Working Along a Two-Helix Binder Against a Bacterial Anti-Anti-Sigma Factor

The target is an anti-anti-sigma factor from bacteria, a member of a protein family that helps control transcription by switching partners; the sequence used here may be one domain of a longer chain.

Target sequence: MNKITVARVSGYDAAITRAANADVHVIGAEGELDERAVTALGDEIVGLACAGKQNIVLDLSAVFHLDYRAVRLLAARAAFLRQGGGDLKLCGLSNYLKAIVRASGLWDRFDIHEDVESAASAFAFDRLLE

The binder is a small designed protein of 84 residues.

Starting binder sequence: GLKISQLKEILEFFVKNIRKSGGMTSSQLSYRLSKLEEYVEKKIKKSKDPKEIEELKELKKEVSEAMEELYKKAQKEKEKEAAQ

Backbone model:
């Protein structure tokens, strides 16, 4: 099934991220992530980075399937953001999605969290310790 | 700079991630704990208050204990995988 995932971008606002001046943005993905969908997400991530928004959380809690061939594309976008001083942090993965990422051999390429709050907190704490 | 209470909050967050299967890798946790240790050590070196230094040394010990807990967890996971 080749559905394009609807991605919604919002700013994340919490006391800890405000205190750290971390400026975190959340992309909420839904449905199935094939190579085409991940390419579209990647283009959106580049657009955010060009606007100075490099601390990005990808919330996968509404994603039911991830094409294993697309995992490397996500890893490439995480590396892209890291080169600019940010990161792409993942959260909300089902056990099924975790198994796909592990099977791809790319698990260690990602900073993975249970939920948006944990991922955003990591951005804040990493910045505070710099 | 960060207050001791804030440093304890950060440590508590990292320790939670050691104890949960939250997805943060042992390598990422190790890096984060080492950055926290480095920050605490710098703060010890800059402090002129003996009470603050004592509290920071206790916190440094807590960070070291978290690193040991992470090592033990990583060893258990390695042994589990080898047994499969």
């Amino acid at each position: 099934m080749n559905k394009i995932t609807v991605a919604r971008v919002s700013g994340y606002d919490a006391a800890i991220t405000r205190a750290a001046n971390a400026d975190v943005h959340v992309i909420g993905a839904e449905g199935e992530l094939d190579e085409r969908a991940v390419t579209a997400l990647g283009d959106e991530i580049v657009g955010l980075a060009c606007a100075g928004k490099q601390n990005i959380v990808l919330d996968l809690s509404a994603v039911f399937h991830l094409d294993y061939r697309a995992v490397r594309l996500l890893a490439a976008r995480a590396a892209f953001l890291r080169q600019g001083g940010g990161d792409l942090k993942l959260c909300g993965l089902s056990n099924y999605l975790k198994a796909i990422v592990r099977a791809s051999g790319l698990w260690d390429r990602f900073d993975i969290h249970e939920d948006v709050e944990s991922a955003a907190s990591a951005f804040a704490f990493d910045r505070l310790l710099e | 700079g960060l207050k001791i209470s804030q440093l304890k909050e950060i440590l508590e967050f990292f320790v939670k991630n050691i104890r949960k299967s939250g997805g943060m890798t042992s390598s990422q946790l190790s890096y984060r704990l080492s950055k926290l240790e480095e920050y605490v050590e710098k703060k010890i070196k800059k402090s002129k208050d003996p009470k603050e230094i004592e509290e920071l040394k206790e916190l440094k010990k807590e960070v070291s204990e978290a690193m040991e807990e992470l090592y033990k967890k990583a060893q258990k996971e390695k042994e589990k995988e080898a047994a499969q």

Structures and outcomes alike were computed, not measured: every verdict below on stronger or weaker binding was derived from scoring the interface of a predicted model.

In the starting model, the binder lay against the last part of the target chain, using its first two helices and the loop between them. The first helix supplied a greasy face. F13 sat among the target's S118, S121, A122 and F125, I10 touched F125 and L129, and F14 also met L129. Just ahead of that helix, L2 rested on L128. The second helix added L36 and Y39, both against L129. The polar contacts lay toward the other side of the site. Binder R32 formed salt bridges with the target's D111 and D126, although the target's positively charged K89 was close by. Binder K20 paired with E114, and Q28 hydrogen-bonded to the backbone of F110 while touching D111. In the connecting loop, M24 shared a backbone-to-backbone hydrogen bond with I112, and T25 touched D108. Each trial changed this binder and was compared with the baseline, meaning the best design so far.

Trial 1 made the substitution I to T at position 10. Grafting it onto the baseline loosened the predicted grip on the target, and the baseline stayed as it was. In the first helix, I10 had rested its greasy side chain on the target's F125 and L129. The variant gave no reliable placement, so its new contacts cannot be read. A likely reason for the loss is that threonine is smaller and more polar than isoleucine, and so a poorer match for two greasy neighbors.

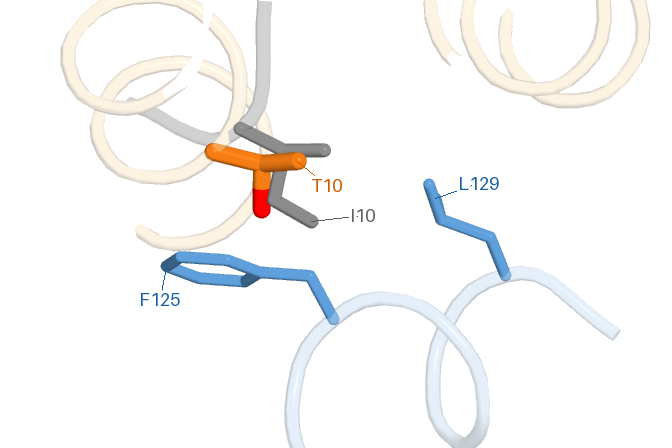
The substitution I to T at position 10, with the old side chain in gray, the new one in orange, and the target's F125 and L129 in blue. Throughout, dashed lines are the polar contacts of just the one model drawn; the discussion ignores those that don't recur across predictions.

Trial 2 made the substitution T to Q at position 25. Computationally, the binder carrying it bound far more favorably than the baseline, and it became the new baseline. In the loop between the helices, T25 had touched only the target's D108. Q25 instead lay against W107 and I112, and its side chain hydrogen-bonded to the backbone of F110 and I112. The neighboring Q28 lost its own hydrogen bond to the backbone of F110, so the gain came with a small trade. Glutamine's longer, polar side chain probably helped by reaching backbone groups that threonine did not.

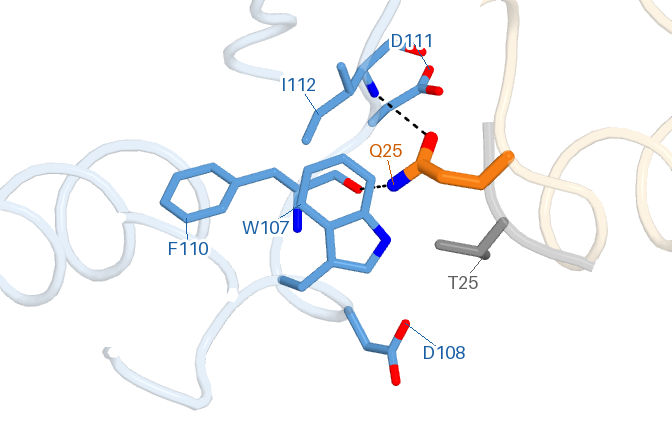
The substitution T to Q at position 25, shown with the target's W107, D108, F110, D111 and I112.

Trial 3 made the substitution E to L at position 37. With it, the binder was predicted to hold the target about as firmly as before, and the baseline was kept. This residue is in the second helix, and neither the glutamate nor the leucine made a lasting contact with the target. Elsewhere, Q25 picked up a hydrogen bond to the backbone of W107, with no clear benefit. The near-tie is what one would expect of a position that does not take part in the interface.

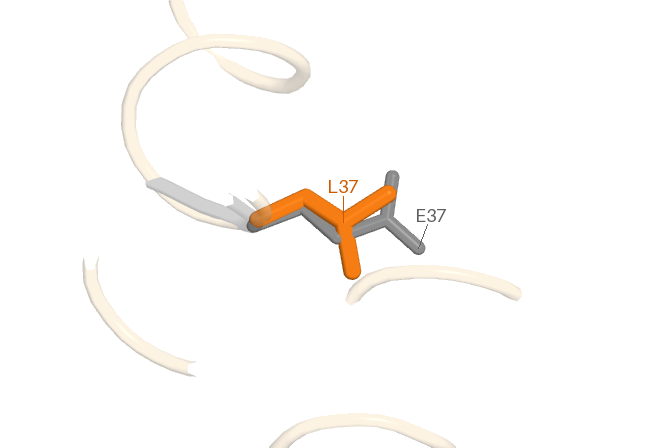
The substitution E to L at position 37, where no target residue is close enough to be drawn.

Trial 4 made the substitution R to Q at position 32. Grafting it onto the baseline greatly loosened the predicted grip on the target, so the baseline did not change. R32, in the second helix, had bridged the target's acidic D111 and D126 while tolerating K89 nearby. With glutamine there, the model no longer settled on a dependable placement. Glutamine is polar but uncharged, so it cannot form a salt bridge with either aspartate, which probably accounts for much of the loss.

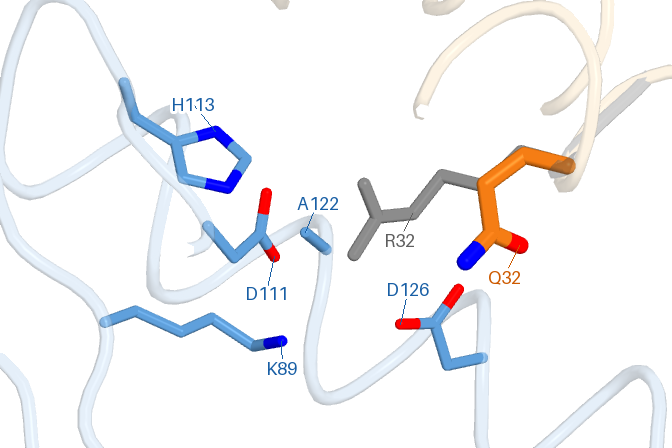
The substitution R to Q at position 32, with the variant laid onto the earlier design's pose beside the target's K89, D111, H113, A122 and D126.

Trial 5 made the substitution I to V at position 10. Computationally, the binder carrying it bound far less favorably than the baseline, which was retained. I10 had touched both F125 and L129 on the target; V10 kept F125 but lost L129. Valine is greasy like isoleucine but one carbon shorter, so lost reach is a plausible cause. Such a large drop from so small a change is still surprising, and the one missing contact may not explain all of it.

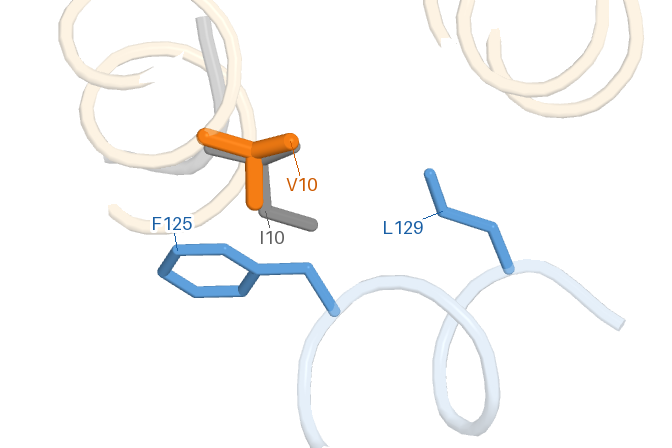
The substitution I to V at position 10, shown with the target's F125 and L129.

Trial 6 made the substitution S to G at position 21. With it, the binder was predicted to hold the target less firmly, and the baseline was left in place. S21 is at the end of the first helix, where it had only grazed the target's E114; G21 made no lasting contact. The nearby loop rearranged. M24 gained a backbone-to-backbone hydrogen bond with I112 but moved off H113, while Q25 lost its side-chain hydrogen bond to the backbone of I112. Glycine is the most flexible residue, so a less settled loop is one possible reason.

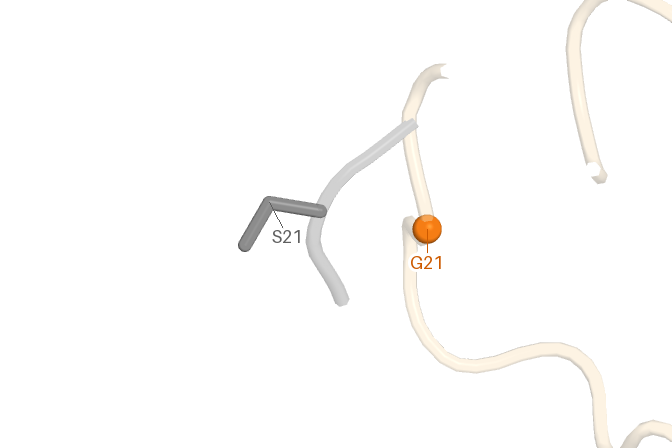
The substitution S to G at position 21, with the old binder laid onto the new pose and no target residue close enough to be drawn.

Trial 7 made the substitution R to K at position 32. Grafting it onto the baseline greatly loosened the predicted grip on the target, and the baseline stood. Lysine keeps the positive charge that R32 had offered to the target's D111 and D126, yet the model again found no placement to rely on. Charge alone therefore seems not to have been enough here. Arginine's broader charged group may suit a pair of aspartates better, but with no trustworthy contacts to compare, that remains a guess.

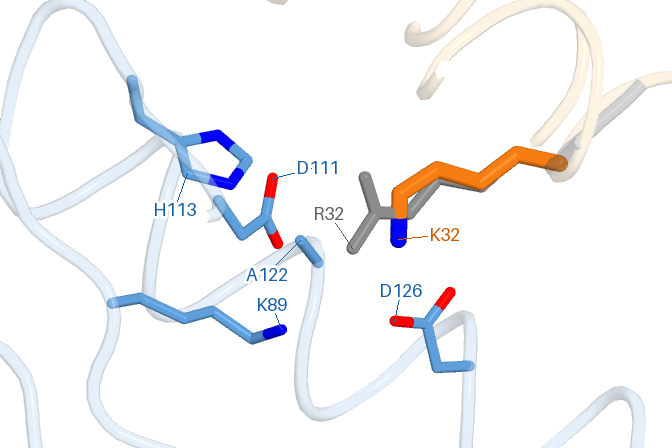
The substitution R to K at position 32, with the variant laid onto the earlier design's pose beside the target's K89, D111, H113, A122 and D126.

Trial 8 made the substitution L to F at position 2. Computationally, the binder carrying it bound far less favorably than the baseline, which was carried forward unaltered. L2, in the short stretch before the first helix, had rested on the target's L128. Phenylalanine is also greasy, so a loss of greasy character is not the explanation. Its bulky, rigid ring may have fitted poorly where leucine had sat, but the variant's placement was too uncertain to show this.

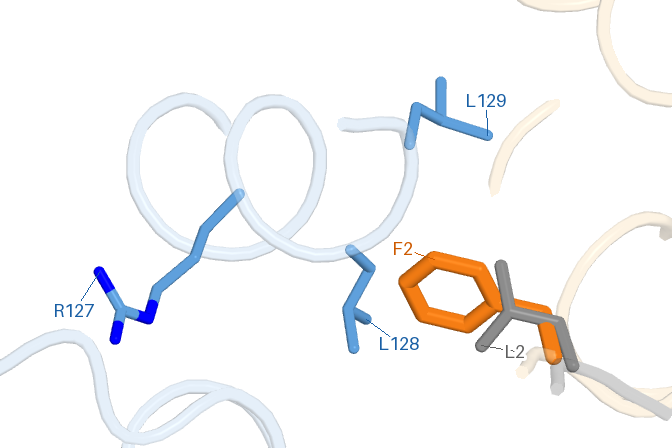
The substitution L to F at position 2, with the variant laid onto the earlier design's pose beside the target's R127, L128 and L129.

Trial 9 made the substitution E to W at position 9. With it, the binder was predicted to hold the target much less firmly, and the baseline remained. In the first helix, E9 had made only slight contact with the target's I16 and F125. W9 lay squarely against I16, F14 reached F125, R32 touched D126, and Q25 formed a hydrogen bond with W107, though it lost the one to the backbone of I112. On balance contacts were gained, so they do not explain the poor result. The trial is a reminder that a longer list of contacts need not mean a better predicted interface.

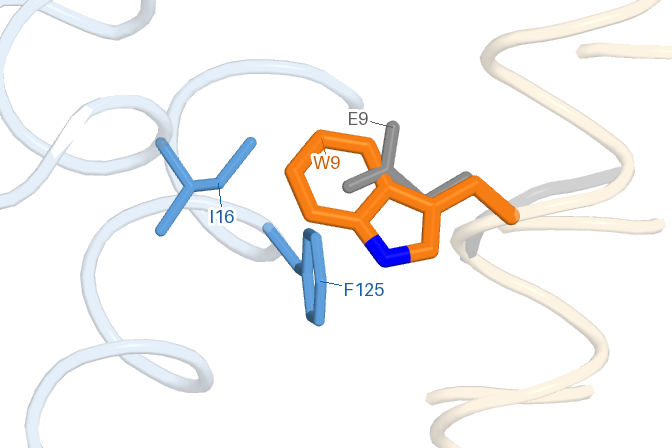
The substitution E to W at position 9, shown with the target's I16 and F125.

Trial 10 made the substitution Q to I at position 28. Grafting it onto the baseline improved the predicted grip on the target, and the design with both Q25 and I28 became the new baseline. This residue is near the start of the second helix. Q28 had been touching the target's D111 without a hydrogen bond, and I28 touched the same residue. Around it, E9 now lay against F125 and M24 against W107, while M24 left H113 and Q25 lost its hydrogen bond to the backbone of I112. One possible reason for the gain is that a greasy side chain pays less than glutamine for being buried when no hydrogen bond is made.

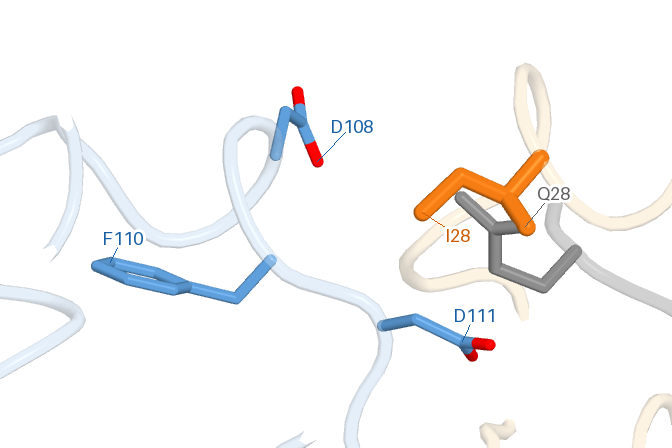
The substitution Q to I at position 28, shown with the target's D108, F110 and D111.

Trial 11 made the substitution S to E at position 5. Computationally, the binder carrying it bound comparably to the baseline, which was kept. S5 is in the first helix, and neither it nor E5 made any lasting contact with the target. Adding a negative charge there made little predicted difference, presumably because the position lies outside the interface.

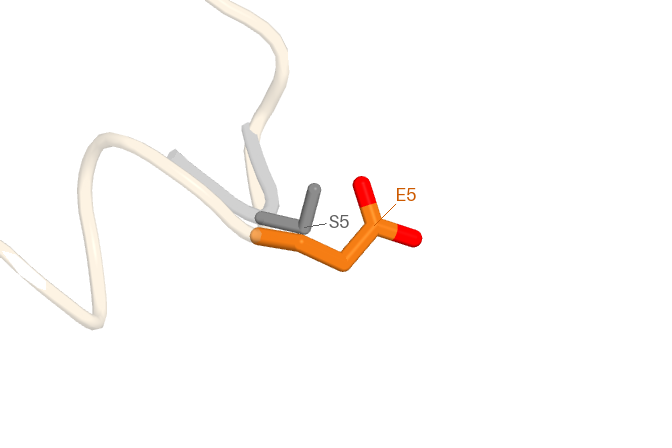
The substitution S to E at position 5, where no target residue is close enough to be drawn.

Trial 12 made the substitution R to K at position 32 again, this time in the baseline carrying I28. With it, the binder was predicted to hold the target less firmly, and the baseline did not move. Here the placement could be read: K32 kept the salt bridges to D111 and D126, with K89 still nearby. F13 gained a contact with H113, but Q25 lost its hydrogen bond to the backbone of F110. The right charge thus preserved the pairing without matching arginine, and the loss at Q25 may have contributed.

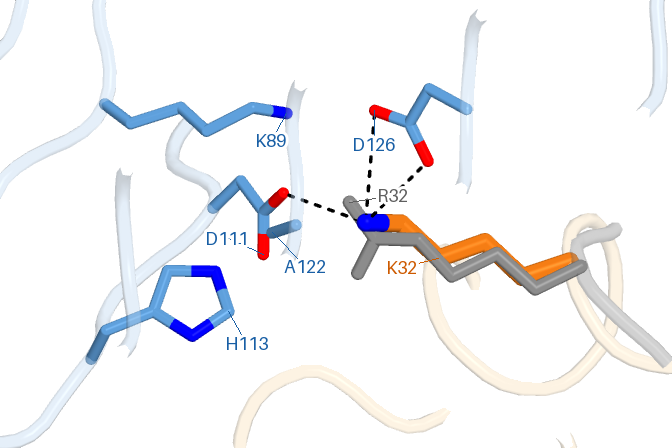
The substitution R to K at position 32 in the later baseline, shown with the target's K89, D111, H113, A122 and D126.

Trial 13 made the substitution R to E at position 32. Grafting it onto the baseline greatly loosened the predicted grip on the target, so the baseline was unchanged. The swap reversed the charge facing D111 and D126, and no reliable placement resulted. Negative beside negative should repel, which is the likely reason, and the nearby K89 evidently did not make up for it.

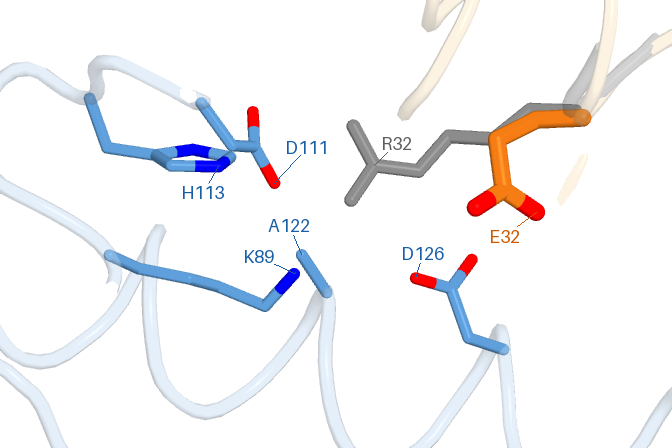
The substitution R to E at position 32, with the variant laid onto the earlier design's pose beside the target's K89, D111, H113, A122 and D126.

Trial 14 made the substitution F to L at position 13. Computationally, the binder carrying it bound far less favorably than the baseline, which was retained. F13 had sat among S118, S121, A122 and F125 on the target. L13 touched only E117 and S118, and the whole binder shifted: I10 and F14 both left L129, E9 left F125, and L2 moved to A19 and A20. Leucine is greasy but smaller and lacks the aromatic ring, so it probably filled this central spot too poorly to hold the original arrangement.

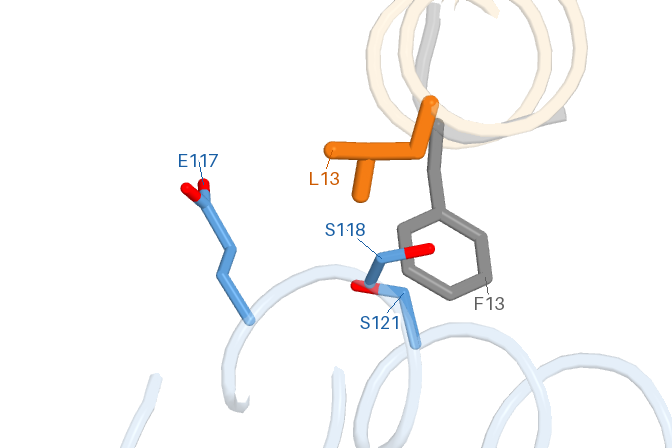
The substitution F to L at position 13, with the old binder laid onto the new pose beside the target's E117, S118 and S121.

Trial 15 made the substitution R to G at position 32. With it, the binder was predicted to hold the target much less firmly, and the baseline stayed. Glycine has no side chain to offer D111 or D126, and the model gave no dependable placement. Losing both salt bridges is the simplest explanation, though glycine can also loosen a helix.

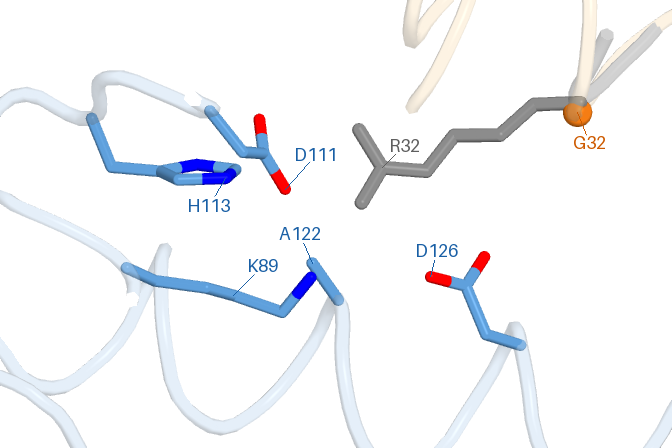
The substitution R to G at position 32, with the variant laid onto the earlier design's pose beside the target's K89, D111, H113, A122 and D126.

Trial 16 made the substitution R to M at position 32. Grafting it onto the baseline greatly loosened the predicted grip on the target, and the baseline was not replaced. Methionine is long and flexible but uncharged, and once more no placement could be trusted. Length without charge appears to be no substitute beside two aspartates.

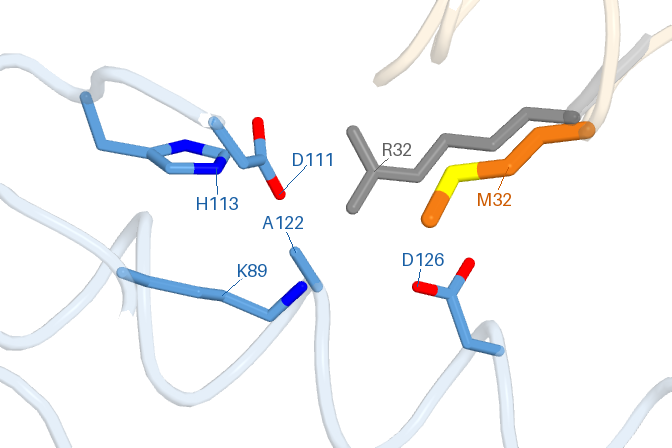
The substitution R to M at position 32, with the variant laid onto the earlier design's pose beside the target's K89, D111, H113, A122 and D126.

Trial 17 made the substitution M to A at position 24. Computationally, the binder carrying it bound comparably to the baseline, which was kept. In the loop, M24 had lain against the target's W107, whereas the much smaller A24 only brushed W107 and R102. Far along the binder, E77 formed a new salt bridge with R102. That may have offset the lost contact, or the methionine may have been contributing little; the trial cannot separate the two.

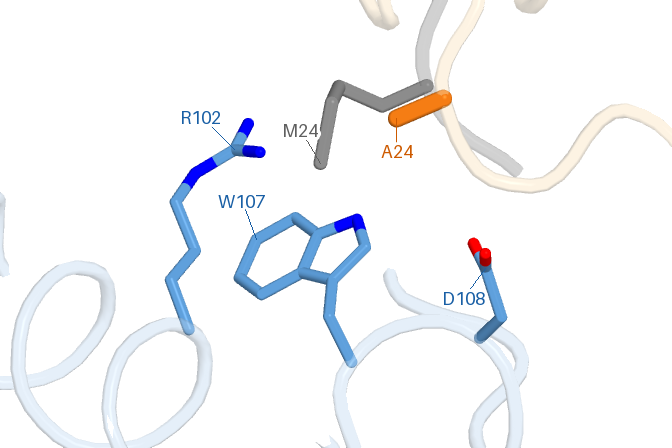
The substitution M to A at position 24, shown with the target's R102, W107 and D108.

The best design overall was therefore the starting binder with two substitutions, T to Q at position 25 and Q to I at position 28, and it was predicted to bind far better than the start.

Final binder sequence: GLKISQLKEILEFFVKNIRKSGGMQSSILSYRLSKLEEYVEKKIKKSKDPKEIEELKELKKEVSEAMEELYKKAQKEKEKEAAQ

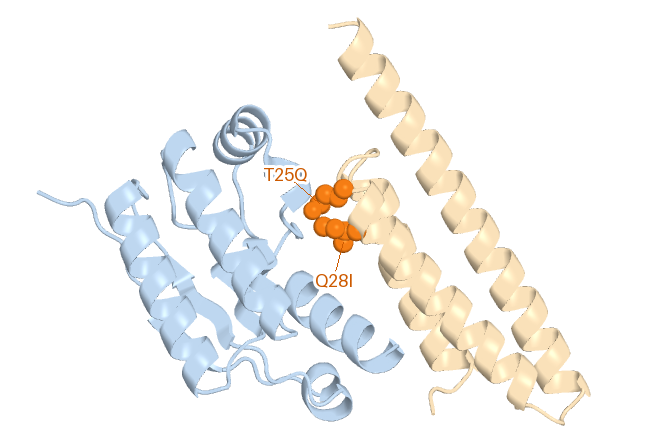
The whole final complex, with the target in pale blue, the binder in pale orange, and the side chains that differ from the start as orange spheres.

Taken together, the predictions favor a binder that meets this target with a greasy patch on one side and a well-placed positive charge on the other. Position 13 wants phenylalanine, set among S118, S121, A122 and F125; leucine was not enough. Position 10 wants isoleucine against F125 and L129, since both smaller replacements did worse. Position 2 favors leucine over phenylalanine beside L128. F14, L36 and Y39 also meet L129, but they were never varied, so their importance is only suggested by their contacts.

Position 32 wants arginine facing D111 and D126. Neutral, negative and missing side chains all did far worse, and lysine fell short in both baselines, even when it kept the salt bridges. In the loop, position 25 favors glutamine, which can lie against W107 and hydrogen-bond to the target's backbone. Position 28 favors isoleucine over glutamine beside D111, though that was tested only with Q25 already in place.

The things to avoid are trimming the greasy contacts, removing or reversing the charge at position 32, placing glycine at position 21, and adding bulk at position 9 merely to gain contacts. Positions 5 and 37 tolerated the one change each received, and position 24 accepted alanine, so these look like freer places to vary. All of this remains a set of predictions until the binder is made and tested.